The nanobody covers a patch of strands and loops on a PilZ domain-containing protein from Rhodospirillaceae. This surface mixes nonpolar side chains with polar and charged ones, and includes the target's C-terminal tail. Every structure and outcome here comes from a prediction model, and nothing has been measured in an assay.

Target sequence: MNLTISGREPRRWSRQTCGSEGVLASEAGEVPVTMLDASRGGFKLRFTPDPLALGMLTPLPRDLHVITASQQIYPSTVLWIKDGLAGCRFYQHQSLDDIAILMTSPFRLQPLDMPV

Starting nanobody: QVQLVESGGGLVQAGDSLRLSCAASGRTDDLLAMAWFRQAPGKEREFVAAILLRSGRTYYADSVRGRFTISKDNAKNTVNLRMNSLKSEDTAIYYCAAVSIYKLRLTRSTSSFDYWGQGTQVTVSS

Co-folded model of the target and the binder:
Amino acid sequence: MNLTISGREPRRWSRQTCGSEGVLASEAGEVPVTMLDASRGGFKLRFTPDPLALGMLTPLPRDLHVITASQQIYPSTVLWIKDGLAGCRFYQHQSLDDIAILMTSPFRLQPLDMPV
Amino acid sequence: QVQLVESGGGLVQAGDSLRLSCAASGRTDDLLAMAWFRQAPGKEREFVAAILLRSGRTYYADSVRGRFTISKDNAKNTVNLRMNSLKSEDTAIYYCAAVSIYKLRLTRSTSSFDYWGQGTQVTVSS
Repeated sequence: MNLTISGREPRRWSRQTCGSEGVLASEAGEVPVTMLDASRGGFKLRFTPDPLALGMLTPLPRDLHVITASQQIYPSTVLWIKDGLAGCRFYQHQSLDDIAILMTSPFRLQPLDMPV
Repeated sequence: QVQLVESGGGLVQAGDSLRLSCAASGRTDDLLAMAWFRQAPGKEREFVAAILLRSGRTYYADSVRGRFTISKDNAKNTVNLRMNSLKSEDTAIYYCAAVSIYKLRLTRSTSSFDYWGQGTQVTVSS
């Protein structure tokens, strides 16, 4: 919920608070990410496409968990990457309440792997 | 709540191929991964191969890489292990295993897997 009222371009005011901030993390390191939007079926991420981030999101398709500060877990798969954006699908459709939590709360992305 | 049933084991000669299948039933929508482990006489159960059910990503023990292929059936929660170029050291009871989509950390250890089948014997004679 953001204060409106600038009196100029009010239709865009809520957009400045749309994305939620998170971290993509593995044993290789951490990079910041933003969840730009989400639906019951999936979500879109923005990230800086450096080798560390790309190594954690690839090869496609790539499984990962989205984990909130309250330890809610949303198993997901990265399906595509283009120009610092990634499109992801949830394993199961999420409720609108869960989508609201993801869009308003810090989160962590943990790529899934099976280390030796 | 998940049952796993292996099939396809048997007696074969070295160099032969064999295909194992594992059918999962019950609450299979909640499965993240399925895997094969094996246990030779006098040894501990060891990892053979795994597949992440949504992405299709596969993992293999070094001893079987290039010879074994794990895959999943399109229409079912069934996972297959095609074993080519079998050797006598592949003789073991092969177990199917599975784990929930909510598992936070997967490893190739038996402790990572929650559901297990009863096993199917593979015997490779020279």

Residues are numbered sequentially along each chain, not by an antibody scheme. Substitutions are always in the binder, and each mutant is built on and compared with the baseline, the best design so far.

## Mutant 1

Ser55→Lys and Tyr59→Ser in CDR2 are combined with Lys103→Ser in CDR3. Ser55 hydrogen-bonds to the target's Asp63 beside Pro61, Tyr59 bonds to its Asp113 and lies against Met114, and Lys103 only grazes its His65.

Predicted binding is weaker, and the model finds no reliable pose. Replacing two hydrogen-bonding hydroxyl side chains with ones of very different reach may be responsible.

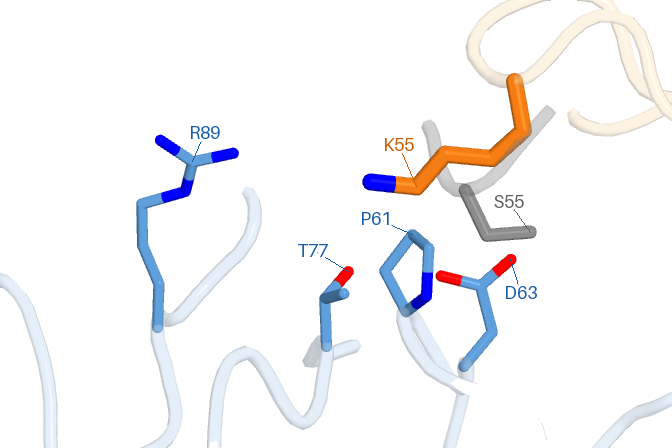
Ser55→Lys near the target's Pro61 and Asp63, with the old side chain gray, the new one orange and target residues blue. The close-ups each come from a single predicted structure, whose polar contacts are dashed; the text follows the consensus of the predictions, so the two can differ.

## Mutant 2

Leu52→Met changes a CDR2 residue resting on the target's Asp63, and Phe113→Leu a CDR3 residue resting on its Met114.

The pair is computed to be unfavorable, leaving the binder's placement uncertain. Both substitutions stay hydrophobic, so shape may matter more than polarity at one or both positions.

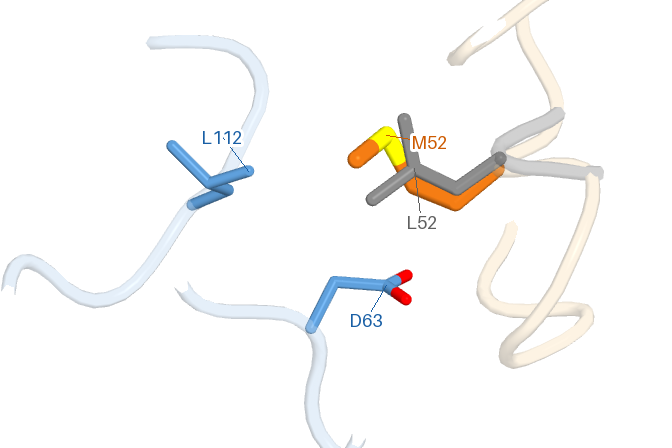
Leu52→Met beside the target's Asp63 and Leu112.

## Mutant 3

Arg108→Gly removes a CDR3 side chain that lies along the target's Met114 and Val116. Arg108 also hydrogen-bonds to the backbone of that methionine.

Predicted binding is essentially unchanged, and the baseline stays. Glycine hardly reaches the tail, but the binder's framework Phe47 now meets the target's Val116, which may compensate.

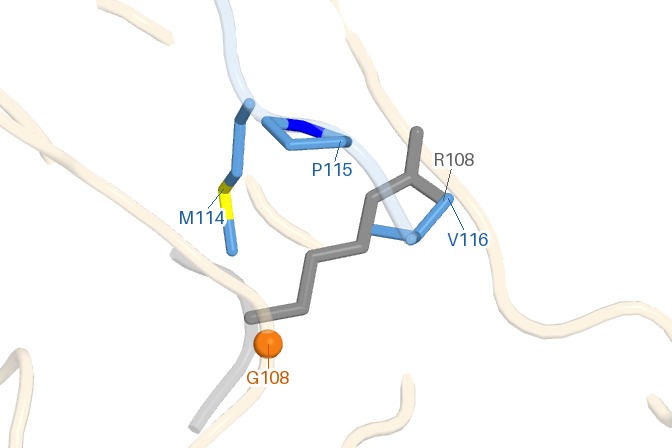
Arg108→Gly with the target's Met114, Pro115 and Val116.

## Mutant 4

Lys103→Arg and Phe113→Asp both alter CDR3, where the lysine brushes the target's His65 and the phenylalanine covers its Met114.

Predicted binding is far weaker, with no dependable pose. Putting a carboxylate against nonpolar methionine is the likelier cause, though it is not tested alone.

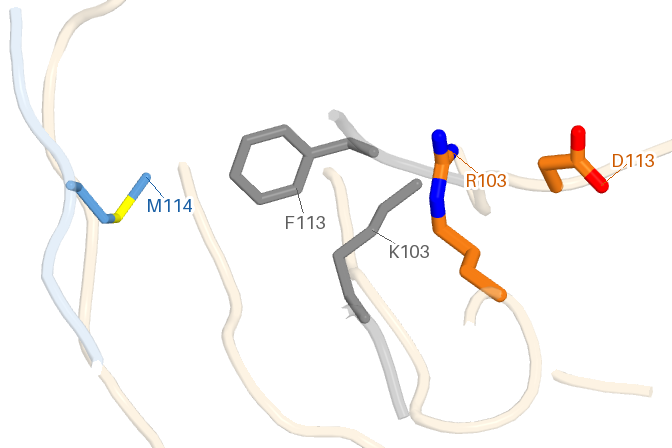
Lys103→Arg and Phe113→Asp, laid onto the baseline's pose, with the target's Met114.

## Mutant 5

Asp29→Glu in CDR1 accompanies Ser55→Asp and Tyr59→Ile. Asp29 skims the target's Gln92, while Ser55 and Tyr59 hydrogen-bond to its Asp63 and Asp113.

This combination is computed to be unfavorable, and its pose is unresolved. The new Asp55 could repel the target's Asp63, and isoleucine has no hydroxyl to offer its Asp113.

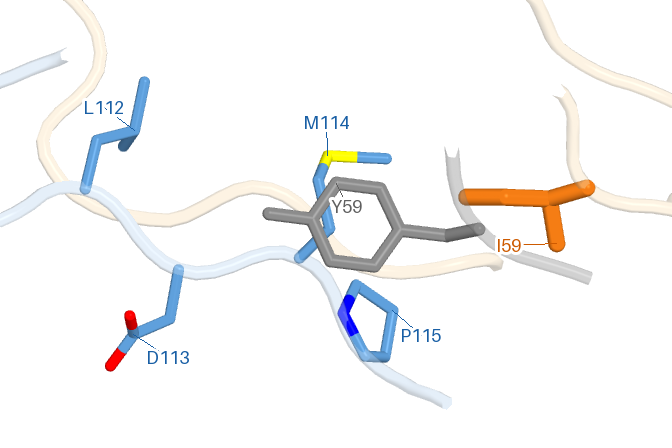
Tyr59→Ile against the target's Leu112 to Pro115.

## Mutant 6

The substitutions are Leu52→Arg, Arg57→Tyr and Ile101→Asp. Leu52 touches the target's Asp63, and Arg57 lies on its Pro59, near the like-charged Arg62. In CDR3, Ile101 contacts the target's Pro75 and Tyr91 and makes a backbone hydrogen bond to its His65.

The mutant is computed to be strongly unfavorable and cannot be placed with confidence. Two hydrophobic contact residues become charged, which probably makes them costly to bury.

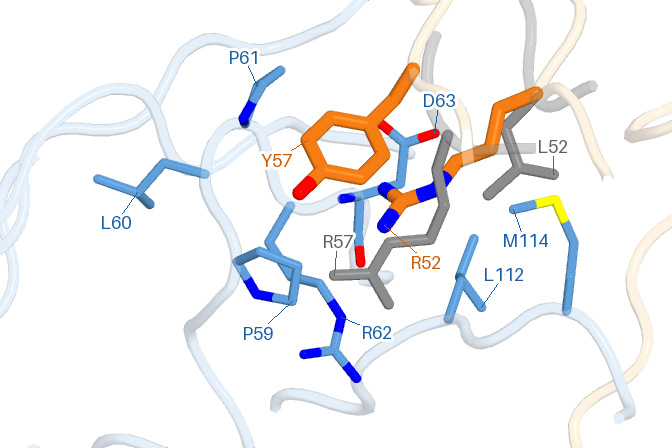
Arg57→Tyr and Leu52→Arg near the target's Pro59, Arg62, Asp63 and Leu112.

## Mutant 7

Arg57→Leu replaces the residue on the target's Pro59. Leu106→Ile and Phe113→Leu reshape two CDR3 side chains that press on its Met114.

Much weaker binding is predicted, without a trustworthy pose. Phe113→Leu has now appeared in two unfavorable mutants, suggesting that the methionine needs closely fitted partners.

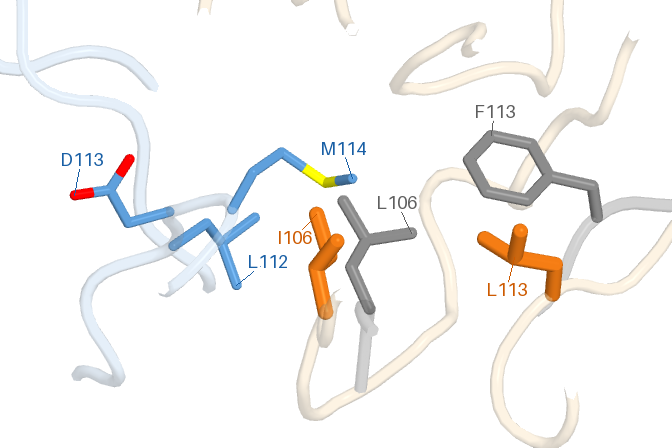
Leu106→Ile and Phe113→Leu around the target's Leu112, Asp113 and Met114.

## Mutant 8

Arg54→Tyr, Arg57→Ile and Tyr59→Leu all fall in CDR2. Arg54 lies against the target's Tyr91 and hydrogen-bonds to its backbone, Arg57 meets the target's Pro59, and Tyr59 engages its Asp113 and Met114.

Predicted binding weakens, and no clear pose emerges. A more hydrophobic loop may not repay the hydrogen bonds put at risk.

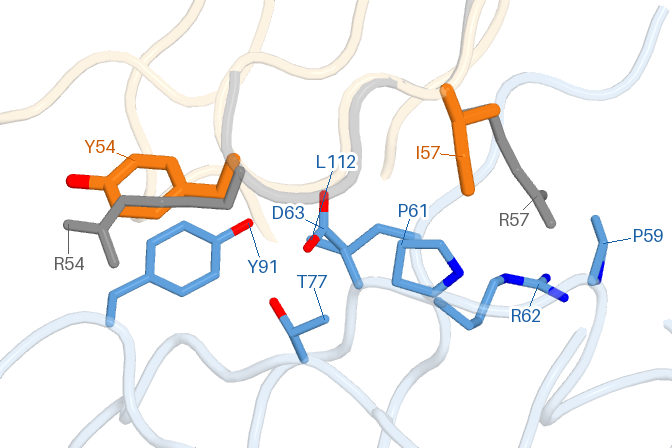
Arg54→Tyr and Arg57→Ile near the target's Pro59, Arg62 and Tyr91.

## Mutant 9

Arg57→Ser shortens the side chain on the target's Pro59 and removes a positive charge near its Arg62.

The substitution is computed to be about neutral and is not kept. Serine makes only a glancing contact with the target's Pro61, so lost packing may offset relief from repulsion.

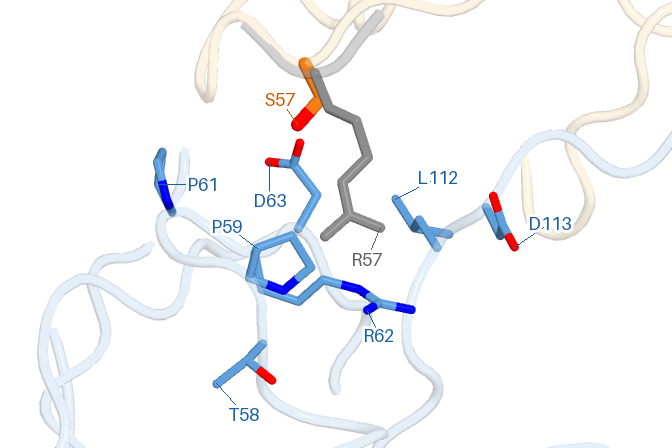
Arg57→Ser beside the target's Pro59, Pro61 and Arg62.

## Mutant 10

Arg57→Lys, Leu104→Ile and Phe113→Trp each keep their chemical class. Arg57 and Phe113 contact the target's Pro59 and Met114, respectively. Leu104, in CDR3, rests on the target's Ile73 and makes a backbone hydrogen bond to its Gln110.

Together they are computed to be unfavorable, and the pose becomes doubtful. Since position 57 tolerates serine, altered branching at 104 or extra bulk at 113 seems the likelier explanation.

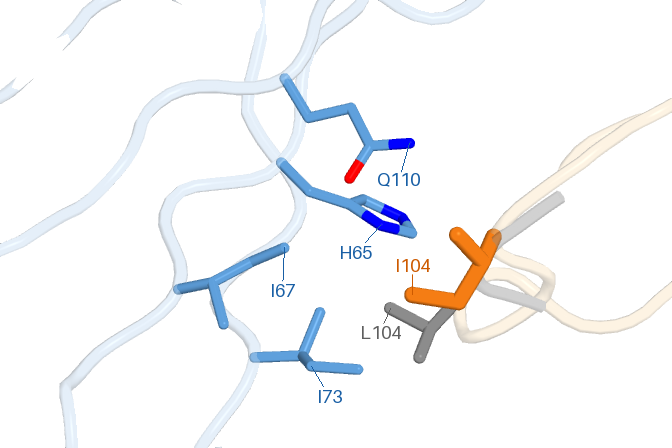
Leu104→Ile among the target's His65, Ile67, Ile73 and Gln110.

## Mutant 11

Arg108→Trp puts a rigid double ring where arginine runs along the target's Met114 and Val116.

Predicted binding is much weaker, and the model no longer settles on a pose. Because glycine is tolerated here, the problem is probably tryptophan's bulk rather than the missing arginine.

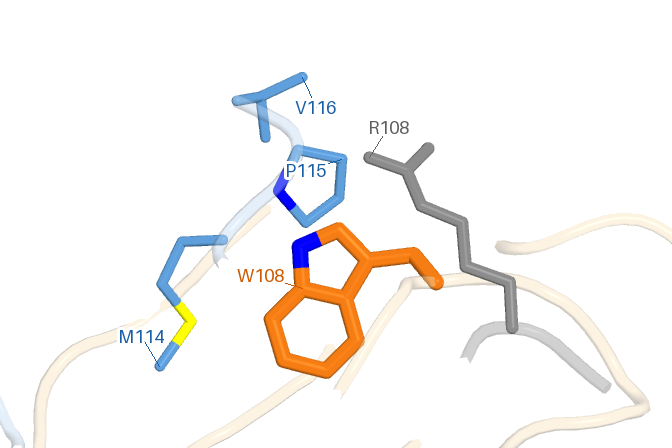
Arg108→Trp next to the target's Met114, Pro115 and Val116.

## Mutant 12

Tyr102→Pro replaces a CDR3 ring that sits on the target's Pro75.

Predicted binding is stronger, and this mutant becomes the baseline. Pro102 contacts the target's Ile73, and the binder's Leu106 reaches the target's Leu112, while Ile101 loses its backbone bond to the target's His65. Proline may reshape the loop enough for the new packing to outweigh that loss.

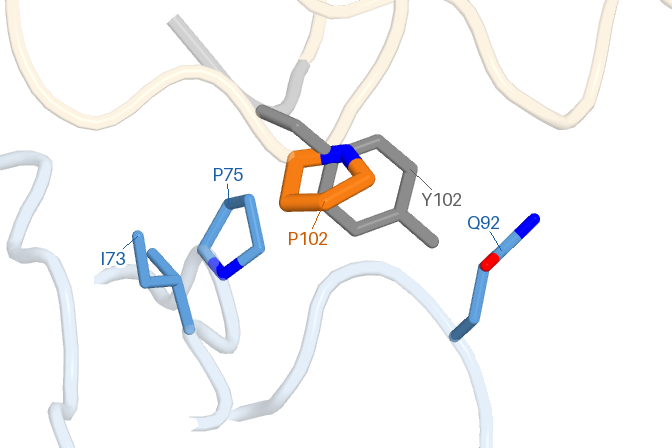
Tyr102→Pro with the target's Ile73, Pro75 and Gln92.

## Mutant 13

Leu52→Tyr and Ser55→Thr come with Arg105→Lys in CDR3. In this baseline, Leu52 touches the target's Asp63, Leu112 and Met114, and Ser55 meets its Pro61 and bonds to Asp63. Arg105 has no lasting contact.

The set is computed to be favorable and is carried forward. Tyr52 spans the target's Leu112 to Met114 and hydrogen-bonds to the Asp113 backbone. Thr55 keeps the bond to the target's Asp63 while packing along Pro61 to Asp63, and Lys105 makes no consistent contact.

Elsewhere, the binder's Phe47 reaches the target's Met114, Thr107 meets its Pro115, and Arg108 forms a backbone-to-backbone bond with that proline. Leu106 leaves the target's Leu112. A fuller grip on the tail plausibly explains the gain, though no single substitution can be credited.

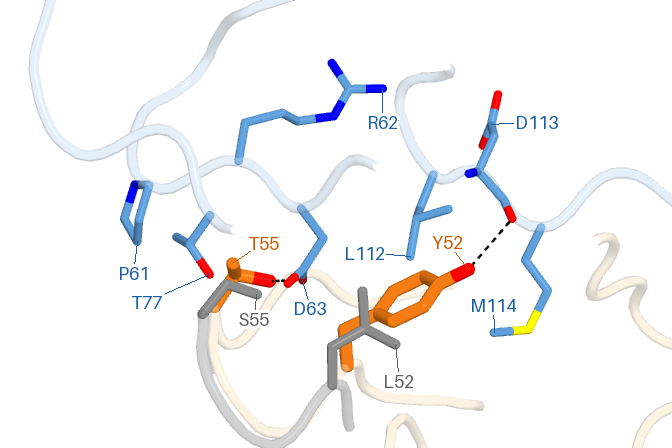
Leu52→Tyr and Ser55→Thr between the target's Pro61 to Asp63 and Leu112 to Met114.

## Mutant 14

This mutant combines Arg54→Phe, Leu104→Thr and Arg108→Phe. Arg54 lies on the target's Tyr91, Leu104 on its Ile67 and Ile73, and Arg108 along its Met114 to Val116, with hydrogen bonds to the backbone.

Predicted binding is far weaker, and no credible pose remains. A ring at 108 may crowd the tail, as tryptophan seems to, and threonine offers less nonpolar surface to the two isoleucines.

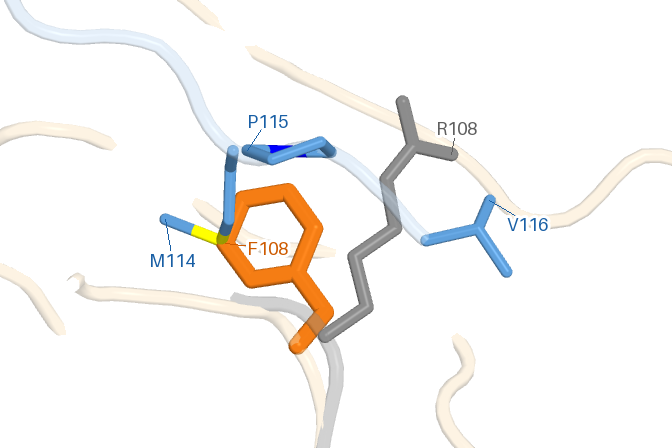
Arg108→Phe, laid onto the baseline's pose, with the target's Met114, Pro115 and Val116.

## Mutant 15

Ser100→Asp changes a CDR3 residue with no persistent target contact. Pro102→Tyr restores the original residue where proline touches the target's Ile73.

The pair is computed to be favorable, giving a new baseline. Tyr102 covers the target's Ile73 and Pro75. The backbone bonds from Ile101 to the target's His65 and from Leu104 to its Gln110 return, although Leu104 leaves its Ile67.

Asp100 has no stable partner on the target, so contacts do not explain its role. Since the opposite swap at 102 is favorable in mutant 12, the preference there probably depends on the other substitutions.

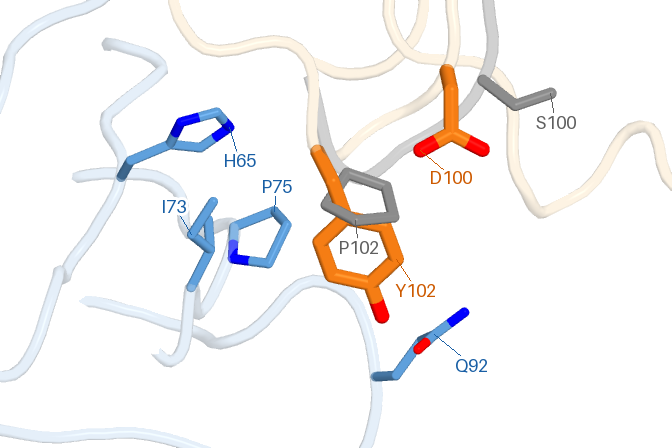
Pro102→Tyr and Ser100→Asp near the target's His65, Ile73 and Pro75.

## Mutant 16

Thr55→Ser removes a methyl group from the residue that lines the target's Pro61 to Asp63. Lys103→Pro constrains CDR3 at a position that only brushes the target's His65.

The result is computed to be strongly unfavorable. Ser55 keeps the bond to the target's Asp63 but packs only against its Pro61, and Pro103 still just grazes its His65. Arg54 regains its bond to the target's Tyr91 backbone, yet Tyr102 and Leu104 both lose the target's Ile73. Proline may distort the loop between them, though its effect is not separated from serine's.

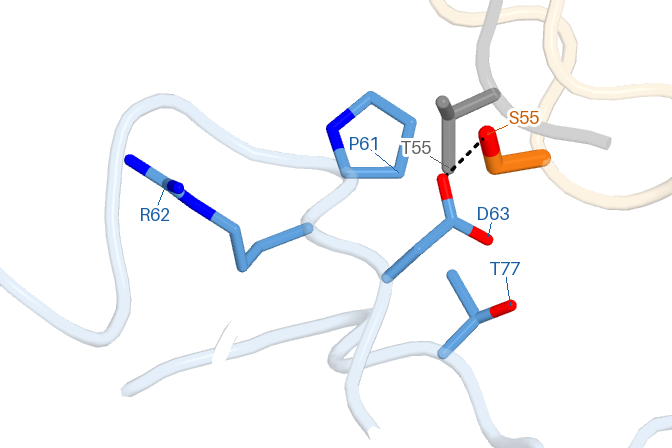
Thr55→Ser beside the target's Pro61, Arg62 and Asp63.

## What this target wants

Mutant 15 is the best design overall, with a confidently modelled interface and far stronger predicted binding than the start. It carries Leu52→Tyr, Ser55→Thr, Ser100→Asp and Arg105→Lys.

Final nanobody: QVQLVESGGGLVQAGDSLRLSCAASGRTDDLLAMAWFRQAPGKEREFVAAIYLRTGRTYYADSVRGRFTISKDNAKNTVNLRMNSLKSEDTAIYYCAAVDIYKLKLTRSTSSFDYWGQGTQVTVSS

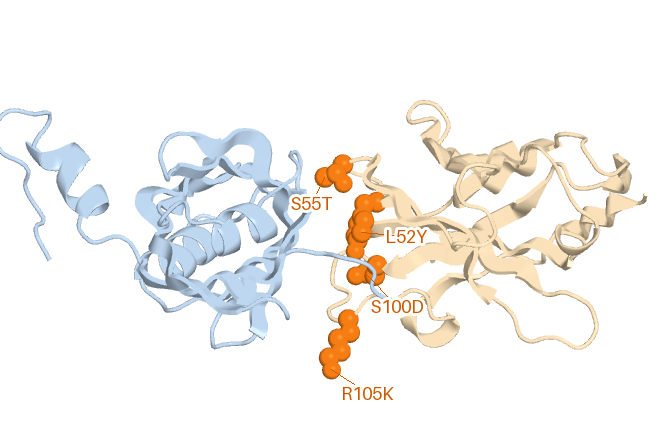
The final complex, with the target pale blue, the binder pale orange and side chains that differ from the start as orange spheres.

The predictions favor enclosing the target's Met114 with nonpolar and aromatic groups, supplied by the binder's Phe47, Ala50, Tyr52, Tyr59, Leu106 and Phe113. They also favor hydroxyls facing the target's aspartates: Tyr52 and Tyr59 toward Asp113, and the smaller Thr55 toward Asp63.

In CDR3, the favored arrangement places hydrophobic Ile101, Tyr102 and Leu104 over the target's Ile73, Pro75 and Tyr91, with backbone bonds to its His65 and Gln110. The binder's Leu32 and Arg54 also flank that tyrosine. Position 57 tolerates serine and position 108 glycine, at least in the starting design.

The clearest thing to avoid is tryptophan at 108. The predictions also disfavor mutants that replace Tyr59 or Phe113, put a charge at 52, 55 or 101, or place proline at 103, although these substitutions are seen only in combination with others.